Engineer: This site mixes exposed hydrophobic side chains with charged ones, beside a long loop with open backbone groups. How does a small protein cover the greasy parts and still satisfy the polar ones? The target is a T9SS type A sorting domain-containing protein from Flavobacteriaceae, and the binder is a 91-residue minibinder.

Target sequence: MKILYLTAFLLVSLWSYGQEKPTAETGPSQEIPNFKLYPNPAYSDVVYITSDYNDTKIITVYDVLGEVVLRDRISTNSLNISRLVPGVYVLQVKERHKSMTRKLVVK

Starting binder: GPESEEERRAREYMERHGPELIDEFDPEDSPEIRELREDAARRKGRPVRALAGRYRYRDPETGREEVALGLILFDDEGPLALFWFPAPEDQ

Modelled complex:
């Protein structure tokens, strides 16, 4: 039953030029040079994100179901993750119009 | 065996919204992807499945062709999330 409704929804979206999508979607990465995220796994409230640009970064963290669980803008290299419960996450970083996506494991 | 309807729909979503597919691989052969899927199943309280593949795209700033790992997670209700990771340099 649900599959029939999803199929109909997708067809209507194509007809209207609408989009459909999972709960969240990251785009393909556009390399950030020498990008590093550490420690991973993370055991404390802070992780570090560095790159050759070493510039302001826009951070979005998703849980594995695609819900955004943290957004931040950092001008240093440290990201406060104290609100993340232990689990597996997907971290997206945007810096100078480029992006990088990594798995983040919080212990 | 034949692909389920949910699996087909997830694959079509990736193909419609992603770069060119190079190949697919069994997501269960990757411990890292398995970890993502298992965490998703714990959060949902029901089984979550995955499709994984390597995709070619062209970086619009450099013009170079790059390879990305595309991962879609889905369950019996449909797609949950689509993630793109840098392909390991394996690359």
């Amino acid at each position: 039953m649900k599959i029939l409704y999803l199929t109909a929804f997708l067809l209507v979206s194509l007809w209207s030029y609408g989009q459909e999508k999972p709960t969240a979607e990251t785009g393909p990465s556009q390399e950030i040079p020498n990008f590093k995220l550490y420690p991973n796994p993370a055991y404390s409230d802070v992780v570090y994100i560095t790159s050759d640009y070493n510039d302001t970064k826009i951070i979005t963290v998703y849980d594995v179901l695609g819900e955004v669980v943290l957004r931040d803008r950092i001008s240093t290299n440290s990201l406060n993750i104290s609100r993340l419960v232990p689990g597996v996450y997907v971290l997206q970083v945007k810096e100078r119009h480029k992006s990088m996506t990594r798995k983040l494991v919080v212990k | 065996g034949p692909e389920s309807e949910e699996e087909r729909r997830a694959r079509e979503y990736m193909e419609r919204h992603g770069p060119e597919l190079i190949d697919e691989f069994d997501p269960e052969d990757s411990p890292e992807i398995r970890e993502l899927r298992e965490d998703a199943a714990r959060r949902k309280g029901r089984p979550v499945r995955a499709l994984a593949g390597r995709y070619r795209y062209r970086d619009p700033e450099t013009g170079r062709e790059e390879v990305a790992l595309g991962l879609i997670l889905f369950d019996d209700e449909g797609p949950l999330a689509l993630f793109w990771f840098p392909a390991p340099e394996d690359q």

Analyst: Every structure here, and every gain, loss or tie, is computed rather than measured. At the start, the binder's second helix lies over target V64, L65 and V88, with binder E35 forming a salt bridge to target K103. The binder's fourth strand follows the target loop around A24 to S29 and presents F83 and F85 to target V90.

Engineer: The first trial is R43→Q + L82→R + F85→L, in that helix and strand. How does it fare?

Analyst: It ranks worse than the start. Binder R43 originally touches target D63 and L65, L82 makes a backbone hydrogen bond with target A24, and F85 rests on target V90 and T101. The variant has no reliable pose, so its new contacts are unknown.

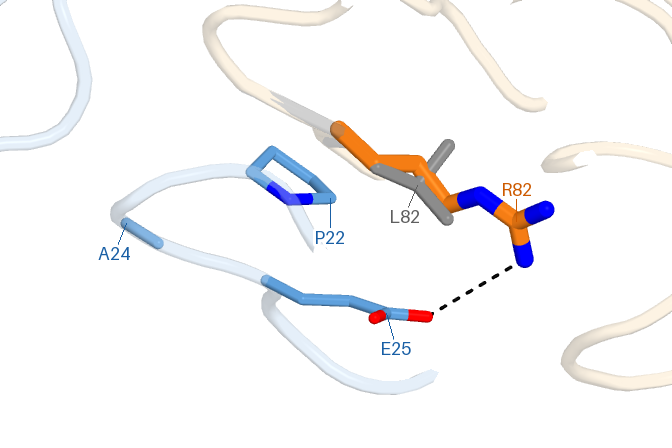
Binder L82→R near target P22, A24 and E25, with the old side chain gray, the new one orange and target residues blue. Dashes in these pictures mark polar contacts in a single prediction; the description keeps to bonds found in a majority of the models.

Engineer: What about A40→M + Y57→L?

Analyst: The pair scores far below the start. Binder A40 sits against target V64, while Y57, on the second strand, meets target P28 and hydrogen-bonds to the S29 backbone. Methionine may crowd the first spot, or leucine may fit the second poorly, but no dependable pose emerges to tell us.

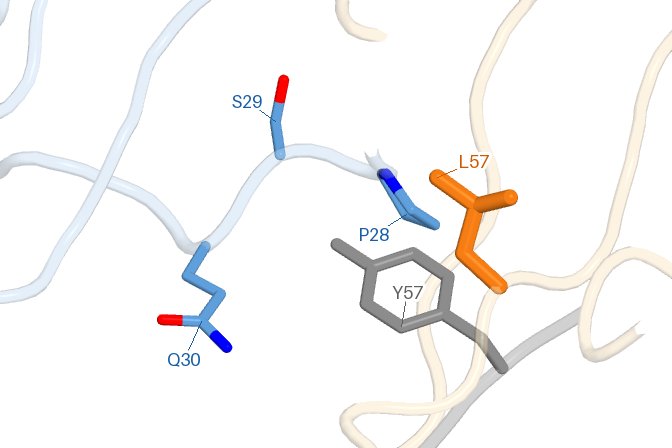
Binder Y57→L laid onto the earlier pose, with target P28, S29 and Q30.

Engineer: And D39→I + K44→Y, both in the second helix?

Analyst: They are predicted to weaken binding greatly. Binder D39 lies on target V64 and V88, and K44 on target L65. More hydrophobic side chains might seem suited to those partners, yet the binder can no longer be placed with confidence.

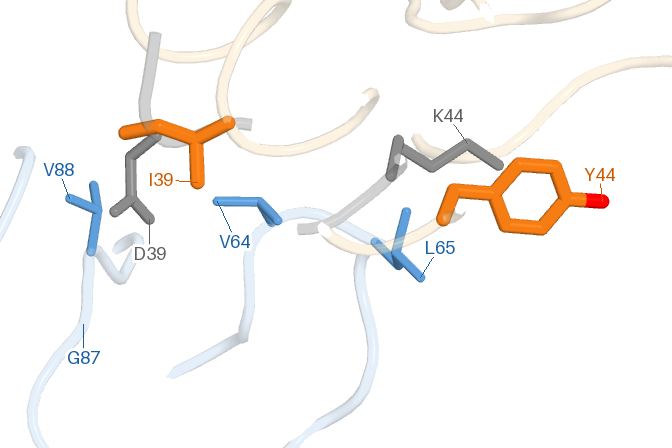
Binder D39→I + K44→Y with target V64, L65, G87 and V88.

Engineer: What does Y13→E + L73→Q + F83→Y do?

Analyst: The modelled interface deteriorates sharply, and the pose becomes uncertain. Binder Y13 has no steady contact at this stage, but L73 touches target V64, and F83 touches target Y62, V64 and V90. Polar groups are plausibly costly to bury in that patch.

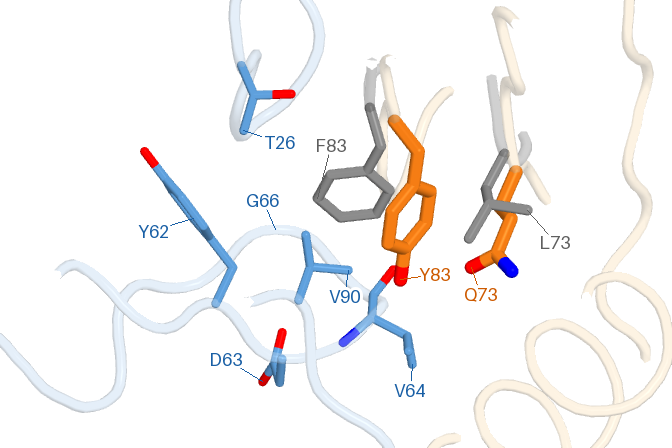
Binder F83→Y + L73→Q laid onto the earlier pose, with target T26, Y62, D63, V64, G66 and V90.

Engineer: Next is D39→R + R43→E + W84→F.

Analyst: This ranks far worse, with no trustworthy pose. The helix mutations reverse charges, putting an acid where binder R43 meets the acidic target D63. Binder W84, which lies along target T26, G27 and P28, also shrinks. Repulsion or lost surface could each contribute.

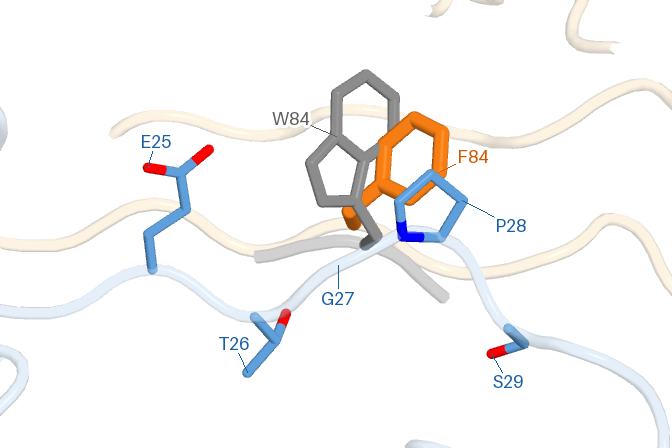
Binder W84→F laid onto the earlier pose, with target E25 through S29.

Engineer: What happens with D39→Y alone?

Analyst: It is predicted to be harmless, ranking about level with the start, which stays the running best. The tyrosine keeps target V64 and V88 and reaches G87. As the pose shifts, binder P79 gains target E20 while binder L36 loses target V64, so gains and losses may cancel.

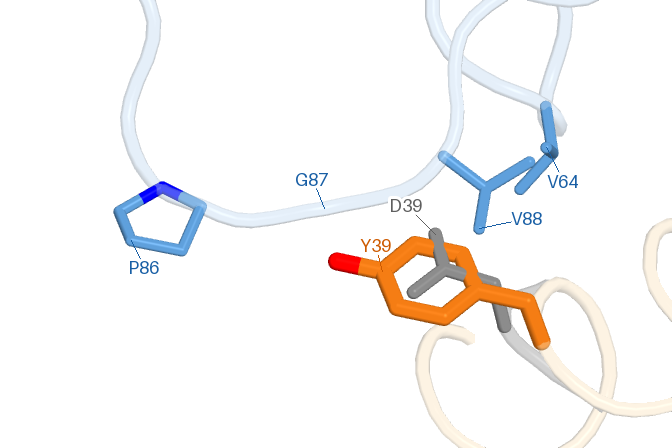
Binder D39→Y with target V64, P86, G87 and V88.

Engineer: How about A40→L + E61→K + F83→Y?

Analyst: That scores far below the running best and gives no convincing pose. It enlarges binder A40 beside target V64, reverses the loop charge that pairs with target K98, and adds a hydroxyl to binder F83. Both variants with that hydroxyl fare badly, though neither isolates it.

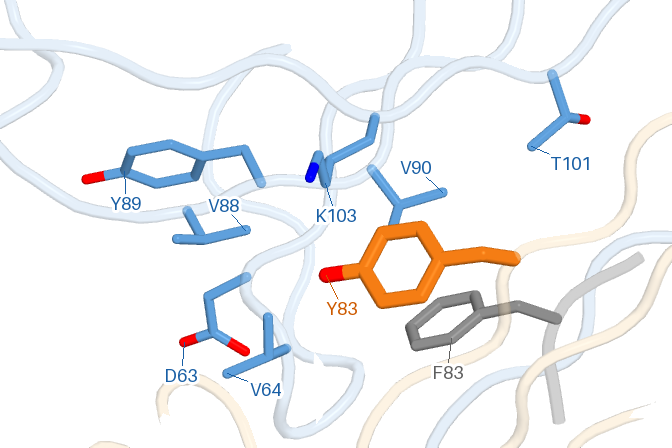
Binder F83→Y laid onto the earlier pose, with target D63, V64, V88, Y89, V90, T101 and K103.

Engineer: And A81→T, in the fourth strand?

Analyst: The modelled interface improves, and this becomes the running best. The alanine only grazes target A24, V64, L65 and G66. In a shifted pose, threonine hydrogen-bonds to the target V64 backbone and packs against L65. Its hydroxyl and methyl seem well matched to a spot with both polar and greasy partners.

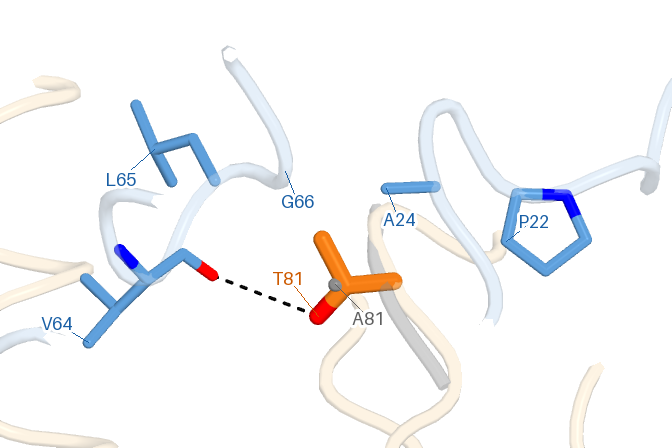
Binder A81→T with target P22, A24, V64, L65 and G66.

Engineer: With T81 in place, what does H17→Y + R43→E + L82→V do?

Analyst: It is predicted to be very harmful. Binder H17 has no steady contact, but R43 now forms a salt bridge with target D63, and L82 touches target E25 while bonding to the A24 backbone. Glutamate at 43 could repel D63, although the pose is too uncertain to confirm that.

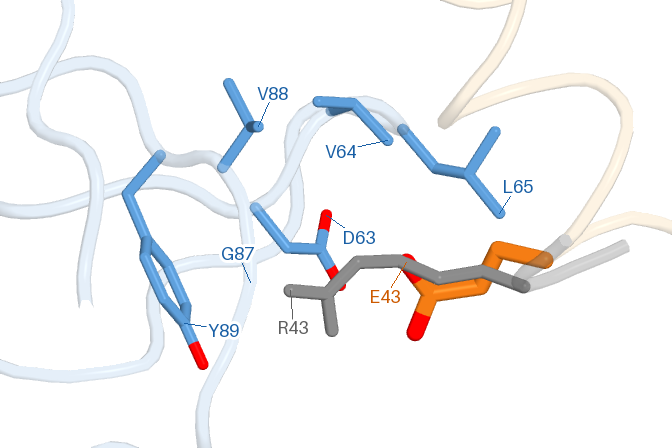
Binder R43→E with target D63, V64, L65, G87, V88 and Y89.

Engineer: What about L80→Y, next to the threonine?

Analyst: It ranks worse. The leucine only brushes target P22, T23, A24 and L65, whereas tyrosine bonds to the target V64 backbone and packs against L65. However, the pose moves, and binder L36 and F83 both lose target V64. The local gain may come at the expense of the wider fit.

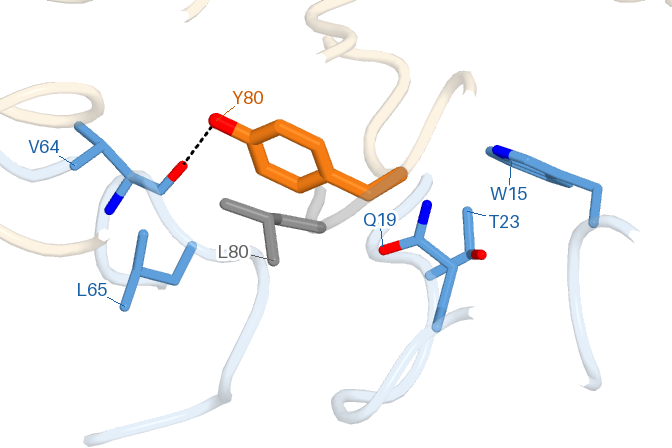
Binder L80→Y with target W15, Q19, T23, V64 and L65.

Engineer: And D39→Q?

Analyst: It is predicted to weaken binding. Glutamine keeps target V64 and V88, adds G87 and hydrogen-bonds to the V88 backbone. Again the pose shifts, and binder L36 and F83 come off target V64. An extra hydrogen bond need not make a better interface.

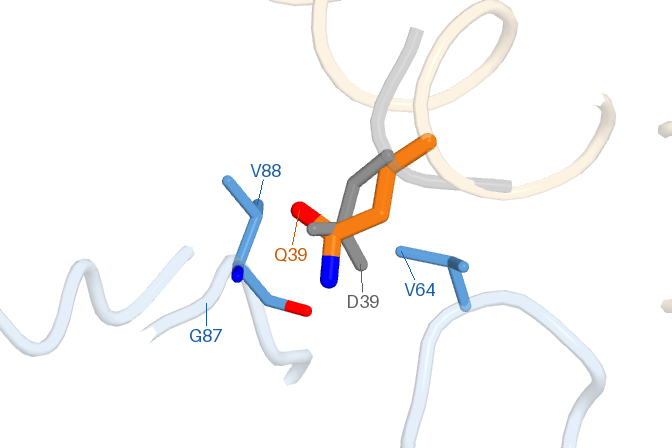
Binder D39→Q with target V64, G87 and V88.

Engineer: How does Y57→F + E77→S compare?

Analyst: It scores above the running best, and both mutations carry forward. Binder F57 keeps target P28 but gives up the bond to the S29 backbone, suggesting that the hydroxyl is dispensable. Binder loop position 77 has no steady contact before or after. The pose shifts, and binder E32 gains a backbone hydrogen bond with target K103. Neither mutation can be credited alone.

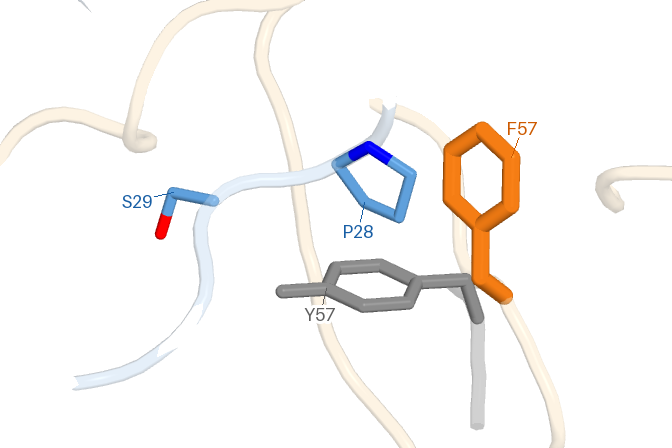
Binder Y57→F with target P28 and S29.

Engineer: Next comes H17→K + D39→E + R43→K.

Analyst: The ranking is essentially unchanged, so these are not kept. Binder K17 forms a salt bridge with target E25, which histidine only grazes, and E39 keeps target V64 and V88. Binder K43 still touches target D63 and L65 but lacks arginine's salt bridge. Binder P79, L80 and W84 gain contacts while E32 loses its bond, which looks like an even trade.

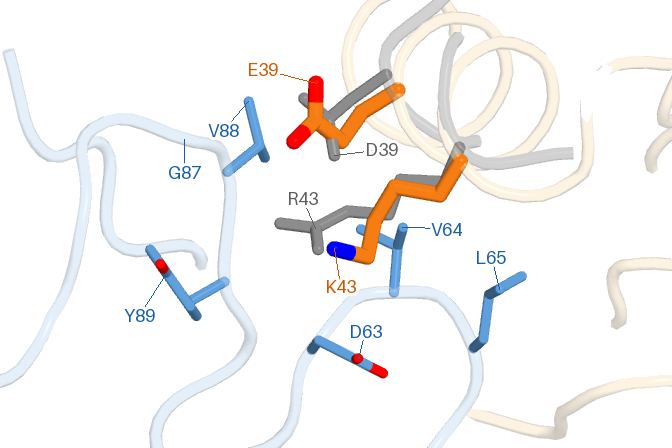
Binder R43→K + D39→E with target D63, V64, L65, G87, V88 and Y89.

Engineer: And F25→I + D39→E + R43→K?

Analyst: This is predicted to strengthen binding and becomes the running best. Binder E39 now hydrogen-bonds with the target V88 backbone, and K43 again touches target D63 and L65 without a salt bridge. Binder P86 gains target M100, while E32 loses its bond and F83 leaves target V64. Binder loop position 25 has no steady contact with either side chain. Since the helix pair also appears in the preceding tie, isoleucine may help indirectly, but the contacts don't settle it.

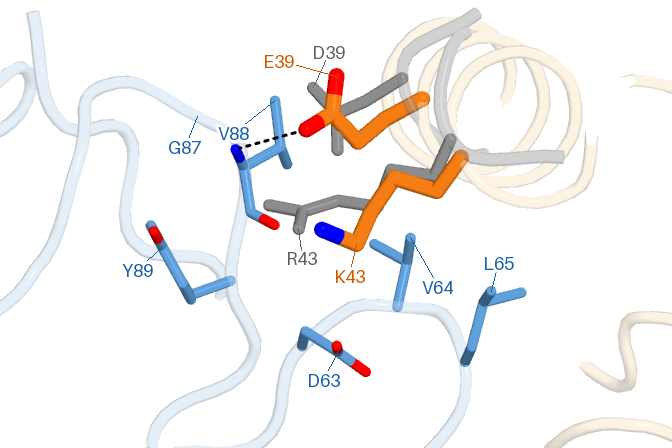
Binder R43→K + D39→E, in the variant with F25→I, beside target D63, V64, L65, G87, V88 and Y89.

Engineer: What does Y13→M + E35→K + E39→V do from there?

Analyst: The modelled interface deteriorates badly, leaving no credible pose. Binder Y13, in the first helix, now lies on target K21, P22 and E25 and hydrogen-bonds to E25, which methionine is poorly equipped to do. Lysine at 35 would face target K103 with like charge, and valine at 39 has no polar side chain to offer the target V88 backbone.

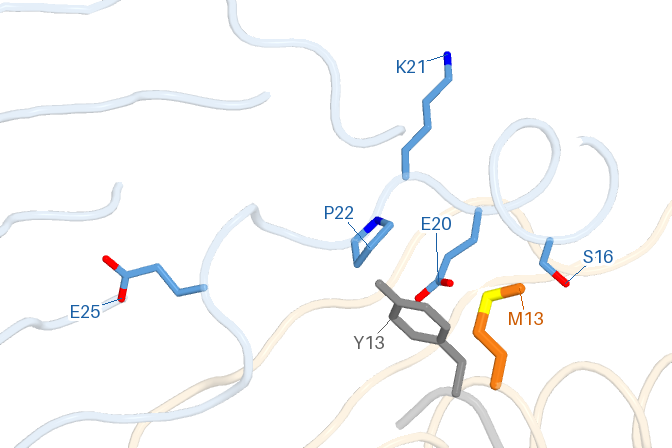
Binder Y13→M with target S16, E20, K21, P22 and E25.

Engineer: What about the conservative pair R16→K + E35→D?

Analyst: It scores below the running best. Binder R16 forms a salt bridge with target E25, but lysine finds no steady partner. Binder D35 keeps the bridge to target K103 yet loses target V88, while F83 gains target Y62. Both charges are preserved, so reach and shape probably matter too.

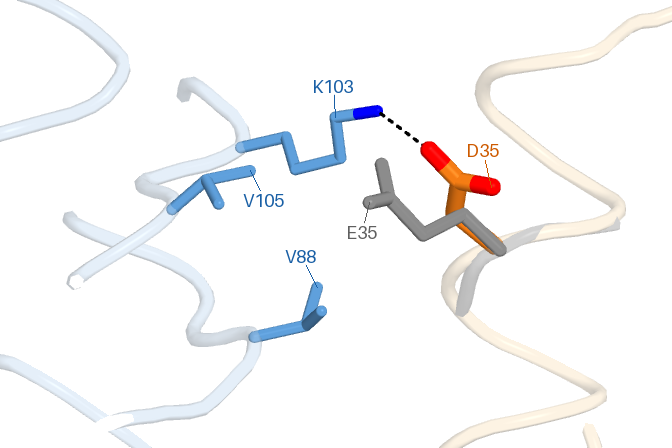
Binder E35→D with target V88, K103 and V105.

Engineer: And Y13→F + L82→N + F85→N?

Analyst: That ranks far worse. Binder F13 has no steady contact. Binder N82 loses the backbone bonds to target A24 and T26, and N85 only skims the target where phenylalanine covers V90, T101 and R102. The shifted pose adds contacts elsewhere, but binder L80 and T81 lose their hydrogen bonds, as though the strand is peeling away.

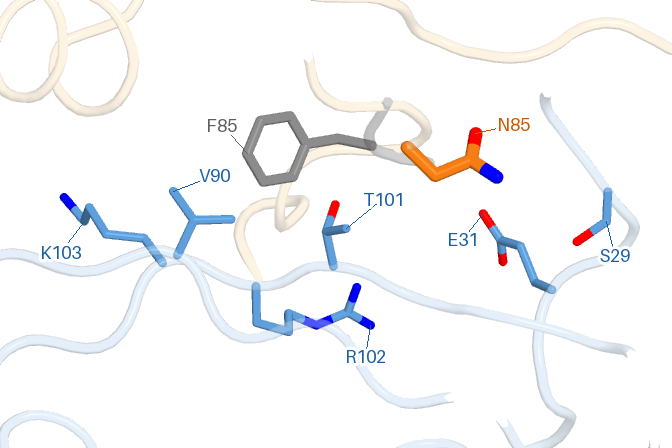
Binder F85→N with target S29, E31, V90, T101, R102 and K103.

Engineer: How does L82→P + F85→L fare?

Analyst: It is predicted to weaken binding severely. Proline has no backbone NH to donate, which plausibly breaks the pairing with target A24 and T26, and it lands on target S13 instead. Binder L85 retains only target V90. The binder shifts toward target I3 and L11, and binder Y13 loses target K21 and E25.

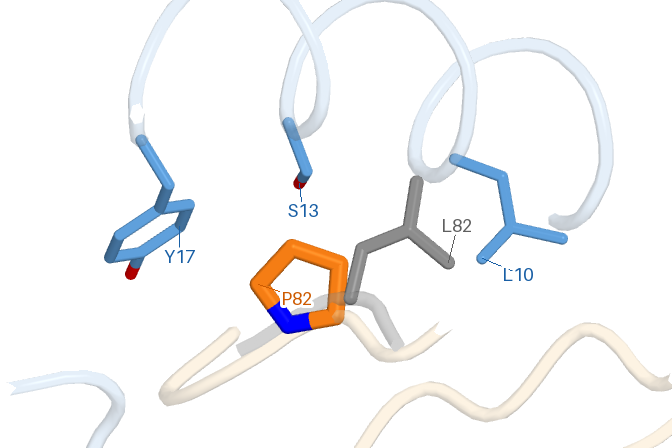
Binder L82→P, with the old binder laid onto the new pose, near target L10, S13 and Y17.

Engineer: And I33→V + S77→D + F85→A?

Analyst: The result falls far below the running best, without a reliable pose. Binder I33 has no steady target contact, while S77 by now pairs its backbone with target Q19. Alanine at 85 removes the ring covering target V90, T101 and R102. That is a likely cost, though it is not isolated.

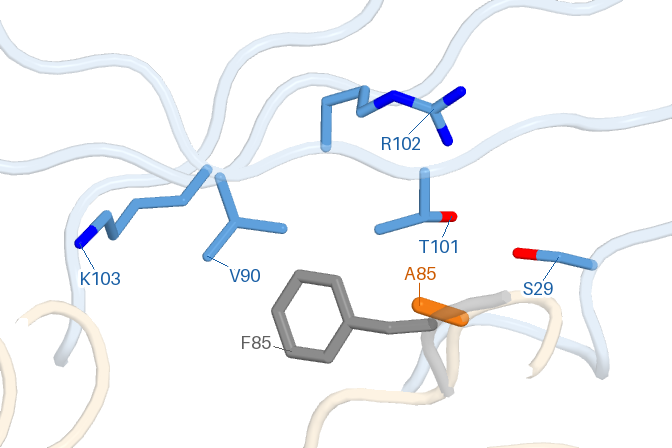
Binder F85→A laid onto the earlier pose, with target S29, V90, T101, R102 and K103.

Engineer: Which design comes out best overall?

Analyst: The one carrying F25→I + D39→E + R43→K + Y57→F + E77→S + A81→T. It ranks far better than the start, and its predicted interface is confident.

Final binder: GPESEEERRAREYMERHGPELIDEIDPEDSPEIRELREEAARKKGRPVRALAGRYRFRDPETGREEVALGLILFDDSGPLTLFWFPAPEDQ

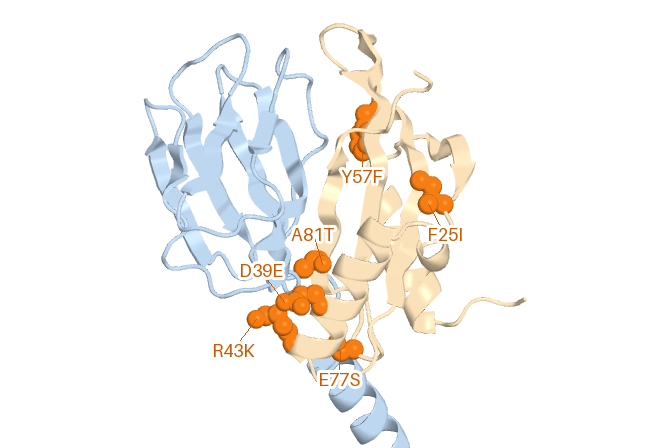
The whole final complex, with the target pale blue, the binder pale orange and side chains that differ from the start as orange spheres.

Engineer: So what does this target want from a binder?

Analyst: The predictions favor a strand that pairs its backbone with target T23, A24 and T26, through binder L80, L82 and W84. They favor threonine at binder 81, bonding to the target V64 backbone beside L65, the only improvement traced to a single mutation. Phenylalanines at binder 83 and 85 cover target V90, and a ring at 57 meets target P28.

On the second helix, the favored binder has E35 reaching target V88 and K103, E39 on V64 and V88, a small residue at 40, and a positive one at 43 near target D63. Binder Y13 and R16 supply polar partners for target E25.

The predictions argue against reversing the charges at binder 35 or 43, putting proline at 82, adding a hydroxyl at 83 or shrinking 85, though that evidence comes from combined mutations. The single mutations L80→Y and D39→Q add a further caution: a new hydrogen bond can accompany a worse ranking when the surrounding fit shifts.